# A helical minibinder for a Boletus edulis ribonuclease H1 N-terminal domain protein

The starting design is a 74-residue minibinder that rests two of its helices, helix 2 and helix 4, against a ribonuclease H1 N-terminal domain-containing protein from Boletus edulis BED1. The target sequence shown may be just one domain of that protein.

Target: MPVVTAPPVPTLLDSPVTTVKVNGQTIYRKTYKGTDFDVPKEDSEGPFYVITKGYRIGIIDNWGVASDAVTGVSGAVFCKVDTMEAALAKMLRAIDSKAAKVLEKK

Starting design: GPGNPAEEDRNPEFRRNLYQVTDTALDDVERLGAPEARALRRRFERLKAAGALNRFLFALHAEGKVVLAEAQRR

A model of the two together, with the target as the first chain:
Amino acid sequence: MPVVTAPPVPTLLDSPVTTVKVNGQTIYRKTYKGTDFDVPKEDSEGPFYVITKGYRIGIIDNWGVASDAVTGVSGAVFCKVDTMEAALAKMLRAIDSKAAKVLEKK
Amino acid sequence: GPGNPAEEDRNPEFRRNLYQVTDTALDDVERLGAPEARALRRRFERLKAAGALNRFLFALHAEGKVVLAEAQRR
Repeated sequence: MPVVTAPPVPTLLDSPVTTVKVNGQTIYRKTYKGTDFDVPKEDSEGPFYVITKGYRIGIIDNWGVASDAVTGVSGAVFCKVDTMEAALAKMLRAIDSKAAKVLEKK
Repeated sequence: GPGNPAEEDRNPEFRRNLYQVTDTALDDVERLGAPEARALRRRFERLKAAGALNRFLFALHAEGKVVLAEAQRR
């Protein structure tokens, strides 16, 4: 079985996603350097909310869902970007710099 | 995870967070041209100027999310 090395953003865009169920909801995830992060469905046209610190981390394309991870959360870090490529770049940069963190609920 | 609501009402880190999430929601409502956008933005600015308790910012954000979801369906 070939091992796919995870090179820069364009190749990660093509990598397979995993499916995880959280509270009955289906979540799509990718892994980079051992860190799991949320990704939207393959055909999403955005908008893209990149959450690097929050109750969940990753790229979410719906503010109703994204806001649950960052509203009323001390230390939350997120931004909105226009493209999936930009979103992945921000997420991977945060993982590389060790800035990405799942924050604890109190 | 909700904390103590009274402490959260006055917590400045939560207030900064609530300003950001509310602005993000209203920015989207405005970009989609929802008819409620101007009134919601005006109310947000009034709540900020008044130093309103965080629970009122929570409530405005929730209104913005409903309006945003409706605008996205149009």

All structures and binding effects described here come from computation, and none has been measured.

Helix 2 runs across the site. At one end, the binder's E13 hydrogen-bonds to the target's S74, and F14 lies against the loop from G72 to S74. The binder's N17 hydrogen-bonds to the target backbone at V70 and G72, while Q20 does so at F78. Next, V21 and T24 meet a largely aromatic patch that includes the target's Y49, W63 and F78. At the far end, the binder's D28 hydrogen-bonds to Y49 and forms a salt bridge with K80, with the binder's like-charged R31 nearby.

Helix 4 lies alongside, its F58, H61, K65 and L68 contacting the target from W63 to T71. Mutations are always in the binder, and each variant is made from, and compared with, the best design so far.

## Helix 2 beside the G72–S74 loop

With E13L, the modelled interface deteriorates sharply. The glutamate hydrogen-bonded to the target's S74, whereas the leucine variant has no dependable docked position. Leucine removes both charge and hydrogen-bonding ability, so this spot beside the loop may prefer a polar, perhaps acidic, side chain.

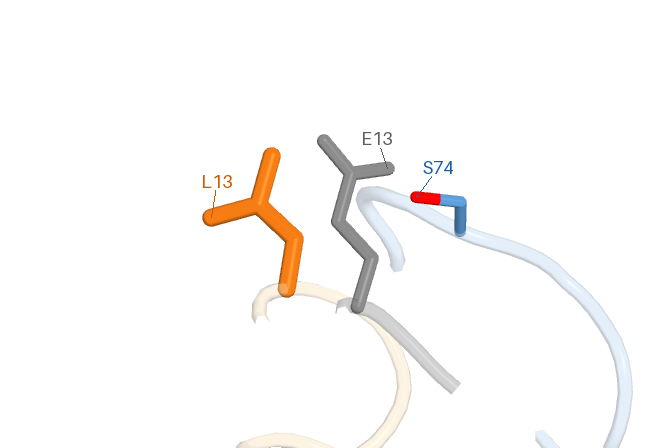
E13L beside the target's S74, with the old side chain in gray, the new one in orange and target residues in blue. Here and below, any dashes link polar atoms that lie close in one sampled model; the text goes by what most predictions agree on, which may be fewer bonds.

L18F also brings a large deterioration in the modelled interface. The leucine only grazes the target's T71 and G72, and with phenylalanine the binder cannot be placed with confidence. A light contact need not mean spare room: the rigid ring may crowd the loop or disturb the binder's own packing.

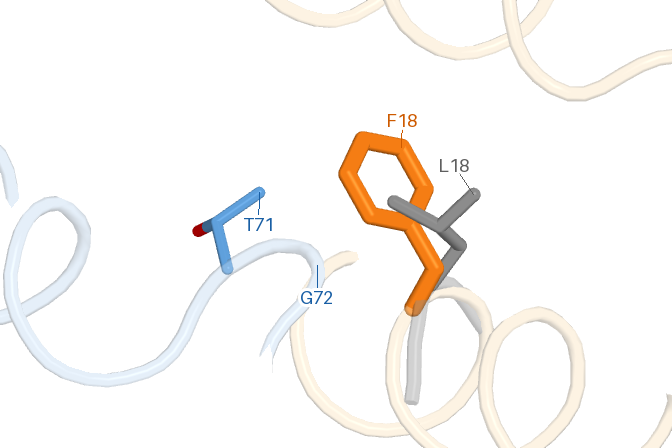
L18F laid onto the earlier design's pose, with the target's T71 and G72.

Under E13R+L18K+A25F+R31A, the modelled interface deteriorates severely, and no reliable pose emerges. The variant reverses the charge facing the target's S74, adds a charge near T71 and G72, and puts a ring where alanine brushed W63. Removing R31 might relieve repulsion from the target's K80, but any such benefit is hidden. The damage cannot be assigned to one mutation, and the starting design stays in place.

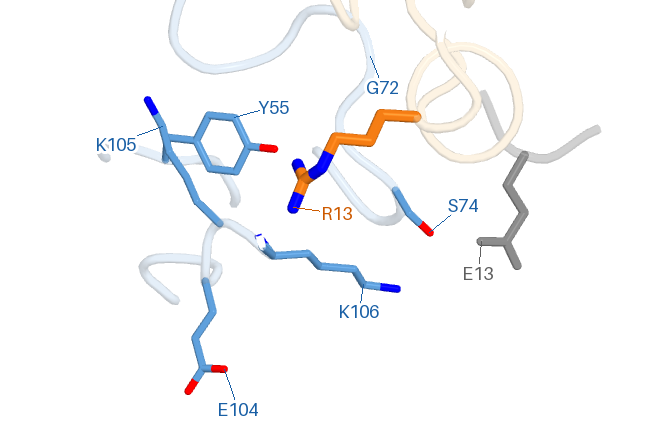
E13R laid onto the earlier design's pose, with target residues including Y55, G72, S74 and E104 to K106.

## Across helices 2 and 4

N17F+D28E+H61K+L68V makes the modelled interface deteriorate greatly. Each replaced residue had a job: N17 bonded to the target backbone, D28 engaged Y49 and K80, H61 hydrogen-bonded to W63 and lay against T71, and L68 leaned on W63. Even the milder substitutions alter reach, since glutamate is longer than aspartate and valine shorter than leucine. The pose becomes too uncertain to show which change matters most.

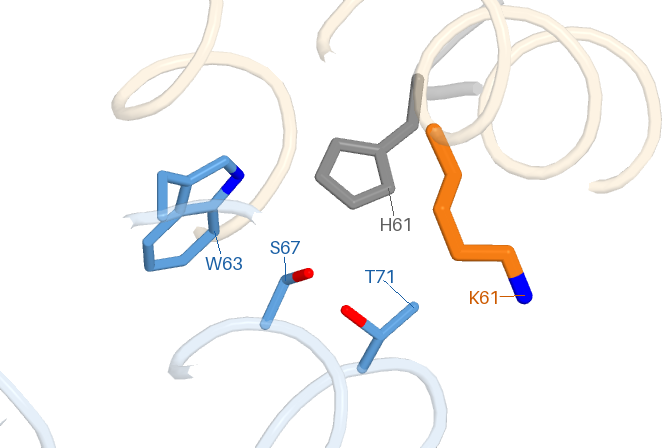
H61K laid onto the earlier design's pose, with the target's W63, S67 and T71.

With A6E+E13D+F56E+F58R, the modelled interface improves, and this variant becomes the best design so far. Positions 6 and 56 have no lasting contact with the target before or after. The shorter D13 merely brushes the target's S74, and R58 skims T71 and G72 where phenylalanine had rested on T71. Elsewhere, the binder's R31 gains a salt bridge with the target's D82.

That bridge may help, as might the more polar surface, but the mutated residues themselves make fewer close contacts and do not explain the gain. All four mutations are carried forward without individual credit. Position 13 evidently can do without its hydrogen bond in this setting, where it remains acidic.

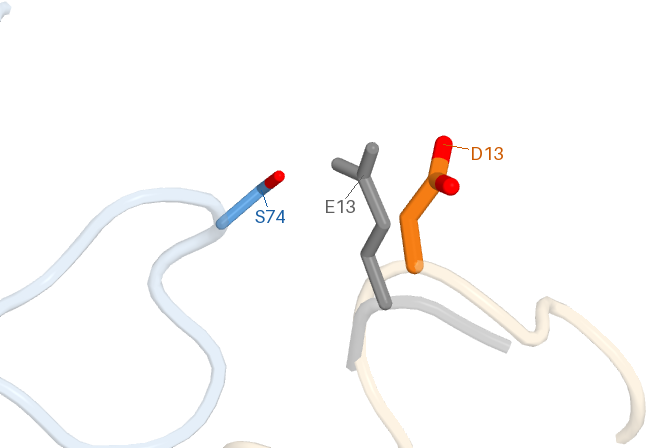
E13D beside the target's S74.

## Helix 2 against the target's backbone

Q20N causes the modelled interface to deteriorate markedly. Glutamine both lies against the target's F78 and hydrogen-bonds to its backbone, while asparagine keeps only the packing. The two share an amide group and differ by one methylene, so the likely problem is reach. A backbone partner has little freedom to move toward a shortened side chain.

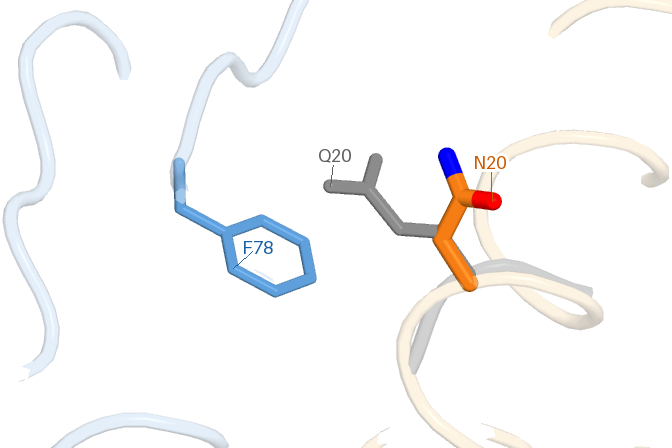
Q20N beside the target's F78.

For N17F, now on its own, the deterioration of the modelled interface is again large. In the best design so far, N17 nestles against the target's G72 and hydrogen-bonds to the backbone of V70, G72 and V73. Phenylalanine can make none of these bonds and needs more space, and the variant finds no convincing pose. This mutation alone could therefore have accounted for the earlier combination's setback, although that does not clear its companions.

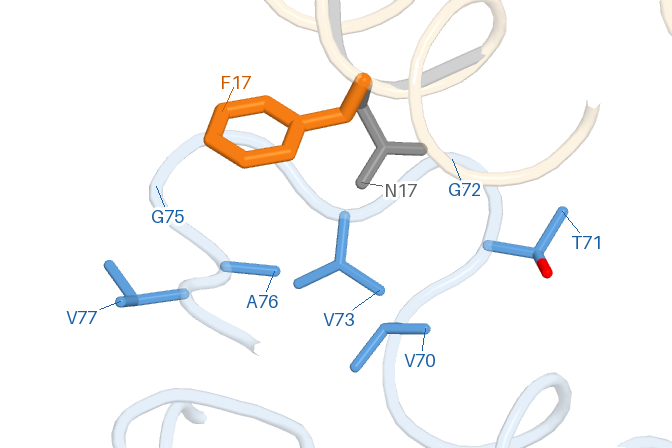
N17F laid onto the earlier design's pose, with the target's V70 to V73 and G75 to V77.

The combination L18V+Q20L+T24V+D27H makes the modelled interface deteriorate steeply, leaving the binder's placement unresolved. Leucine at 20 cannot hydrogen-bond to the target's F78 backbone, and histidine at 27 removes the negative charge that pairs with K80 in the best design so far. Valine shortens position 18 near T71 and G72, and replaces threonine's hydroxyl with a methyl against Y49, W63 and F78. Losing the bond at position 20 is a plausible cause, given Q20N, but it is not isolated here.

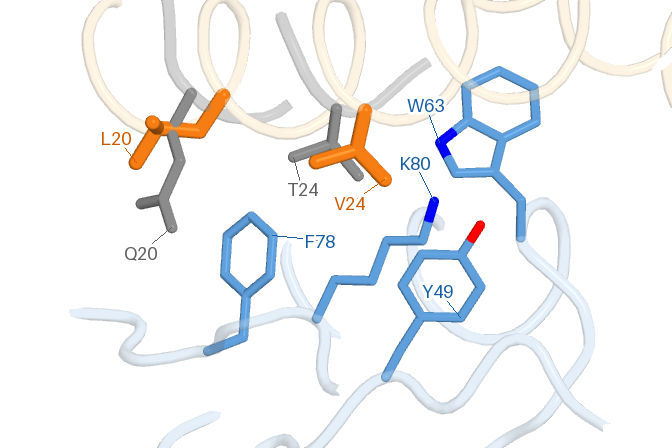
T24V and Q20L, with the target's Y49, W63, F78 and K80.

## Around the target's W63

The modelled interface deteriorates with A25L. Alanine hardly reaches the target's W63, and leucine does pack against it. However, the binder's F14 loses its contact with G72, and K65 no longer lies against W63. Leucine may win its local contact by nudging the binder out of position elsewhere.

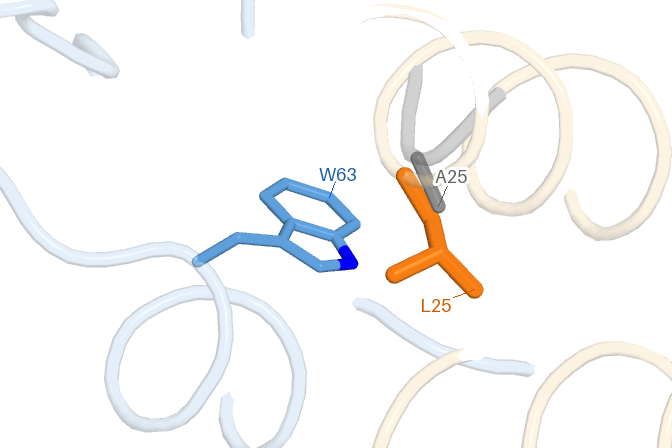
A25L beside the target's W63.

A25V improves the modelled interface and is carried forward into the best design so far. Valine also packs against the target's W63, while the binder's V21 gives up its contact with V70. Since both leucine and valine reach the tryptophan, that contact alone cannot explain their opposite outcomes. The likely difference is size: the gap seems to hold a little more than alanine, and compact valine fills it without leucine's extra length.

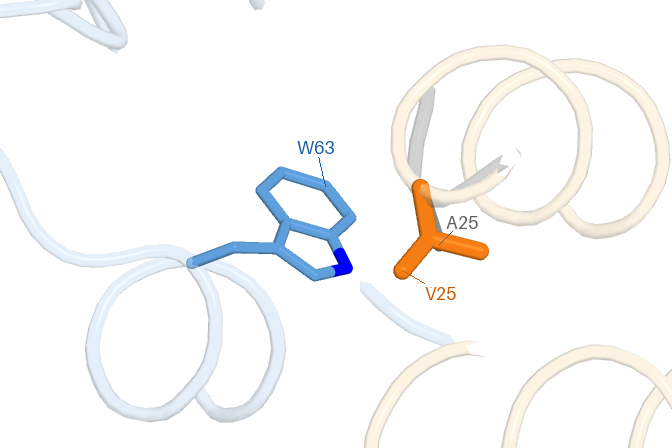
A25V beside the target's W63.

With V25A+D28N+R58Q+K65Q, the modelled interface deteriorates heavily and no trustworthy pose remains. The variant undoes the valine packing on the target's W63 and neutralizes the D28 charge that paired with K80. It also replaces R58, lightly touching T71 and G72, and K65, which hydrogen-bonded to S67. Reverting position 25 probably costs something, but earlier designs docked with alanine there, so the other mutations likely contribute.

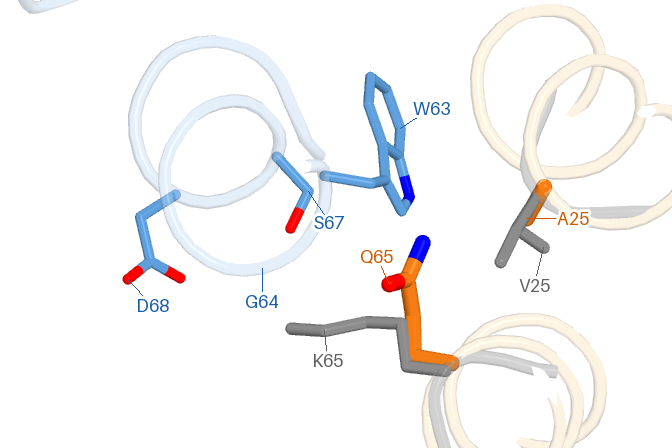
K65Q and V25A laid onto the earlier design's pose, with the target's W63, G64, S67 and D68.

K65T leads to a plain deterioration of the modelled interface. Lysine hydrogen-bonds to the target's S67, whereas the shorter threonine hydrogen-bonds to W63 and packs against it. The new contacts apparently do not make up for what is lost. Lysine's reach may matter, as may its positive charge near the target's D68. Threonine's branched side chain is also generally less suited to a helix.

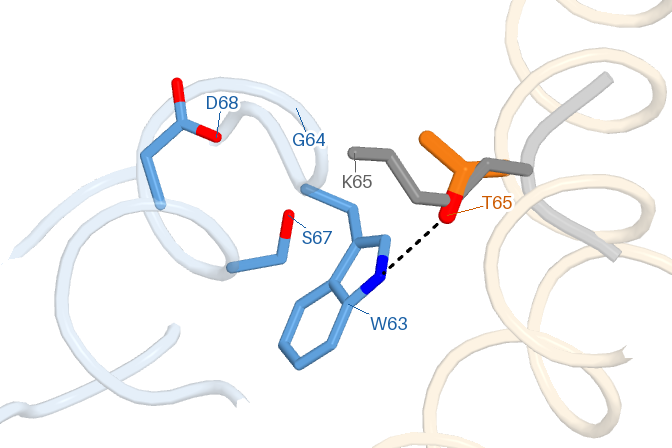
K65T, with the target's W63, G64, S67 and D68.

## The face of helix 2 from the loop to the aromatic patch

With F14I, the modelled interface improves, giving a new best design so far. Phenylalanine and isoleucine both lie against the target's G72 and S74, so the contacts do not reveal why. The smaller aliphatic side chain may simply fit the loop's contour more comfortably than a flat ring.

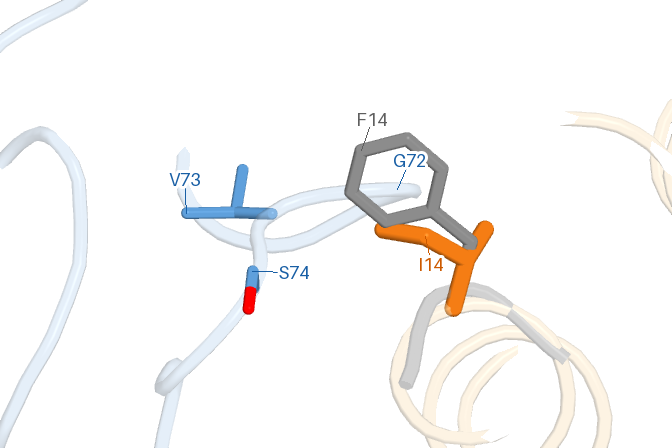
F14I against the target's G72, V73 and S74.

D13E leaves the modelled interface essentially unchanged, so D13 stays. Aspartate only brushes the target's S74, while glutamate packs against it, hydrogen-bonds to it and reaches the backbone of G75. These added bonds may gain little because they compete with water and restrain a flexible side chain. Together with E13L, the result suggests that acidic or polar character matters more here than a particular bond. It also makes E13D an unlikely source of the earlier four-mutation gain.

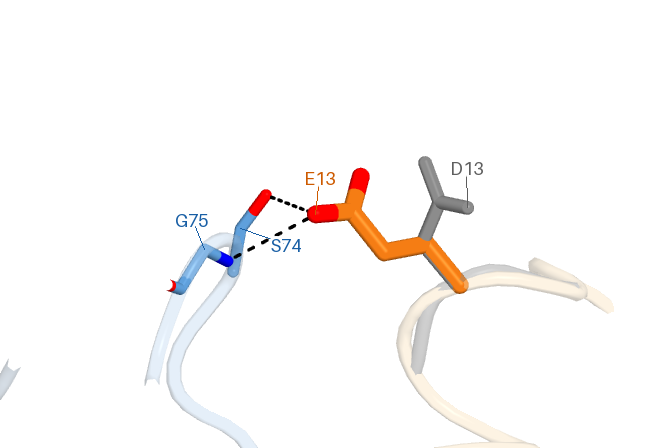
D13E beside the target's S74 and G75.

A large deterioration of the modelled interface follows T24S. Threonine sits snugly against the target's Y49, W63 and F78, but serine only skims these rings and K80. The binder's I14 also loses contact with S74. Serine keeps the hydroxyl and lacks just a methyl group, which suggests that this methyl fills an important space among the aromatic residues.

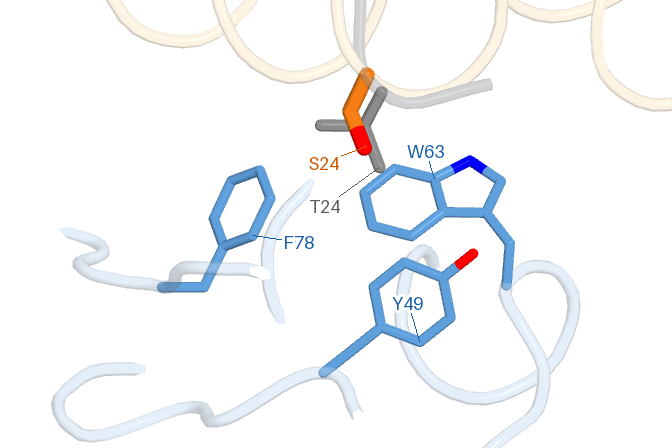
T24S among the target's Y49, W63 and F78.

N17S, too, makes the modelled interface deteriorate sharply. Like asparagine, serine hydrogen-bonds to the target backbone at V70 and G72 and lies against G72, so the local contacts do not explain the loss. Farther away, the binder's I14 parts from S74 and K65 loses its bond to S67. One reading is that the shorter side chain keeps its bonds only by shifting the binder, whereas asparagine makes them at a suitable spacing.

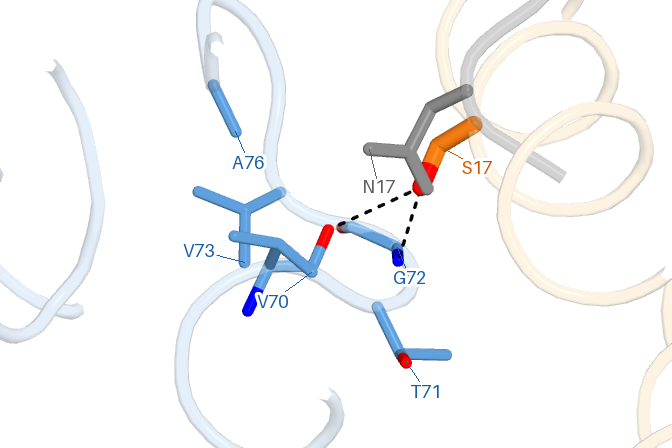
N17S, with the target's V70 to V73 and A76.

With D13E+N17E+V25A+R31K, the modelled interface deteriorates drastically, and the binder has no well-defined pose. D13E, beside the target's S74, was neutral alone. V25A removes packing on W63, and R31K changes the residue that bridges to D82 while keeping its charge near K80. N17E is a strong suspect, since a longer, negatively charged side chain cannot donate hydrogen bonds to backbone carbonyls as an amide can. The combination does not prove it responsible.

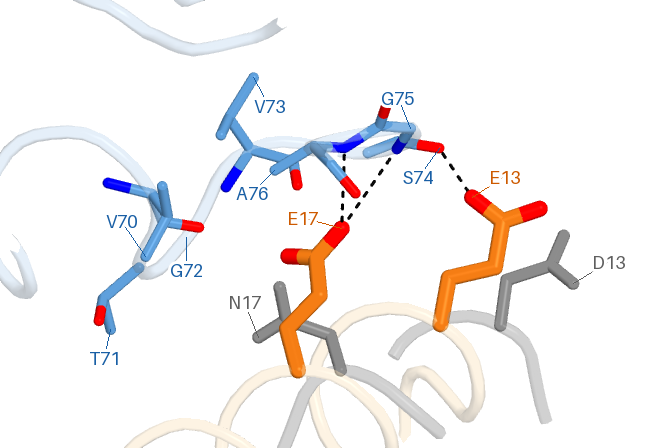
N17E and D13E laid onto the earlier design's pose, with the target's V70 to A76.

## The interface as a whole

The best design overall carries A6E+E13D+F14I+A25V+F56E+F58R. Its modelled interface is greatly improved over the start and is predicted with confidence.

Final design: GPGNPEEEDRNPDIRRNLYQVTDTVLDDVERLGAPEARALRRRFERLKAAGALNRELRALHAEGKVVLAEAQRR

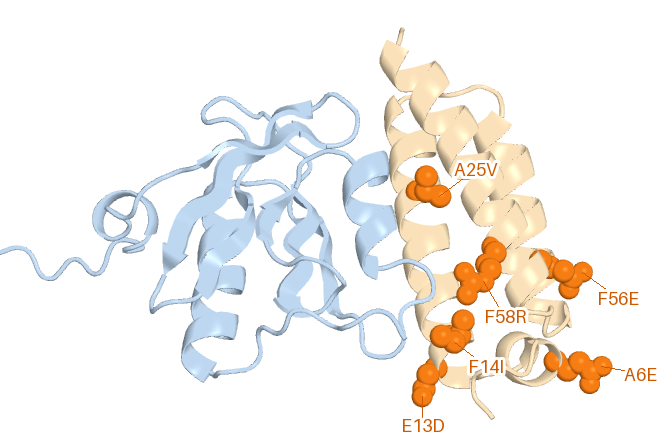
The whole final complex, with the target in pale blue, the binder in pale orange and the side chains that differ from the start as orange spheres.

The predictions favor a binder whose helix 2 presents side chains of closely matched length to the target's backbone and aromatic patch. Asparagine at 17 suits the backbone at V70 and G72, glutamine at 20 reaches the backbone of F78, and threonine at 24 fits among Y49, W63 and F78. Shortening any of them is strongly disfavored, even with the same kind of polar group retained.

Around these positions, the predictions favor compact hydrophobic residues: isoleucine at 14 against the loop and valine at 25 against W63. Position 13 accepts either acidic residue, and lysine is preferred to threonine at 65. The best design also keeps V21, H61 and L68 on W63, D27 and D28 paired with K80, and R31 paired with D82, although none of these was tested alone.

The substitutions to avoid, by these predictions, are leucine at 13 or 25 and phenylalanine at 17 or 18. An added local contact appears worthwhile on this target only when the rest of the binder can stay well seated.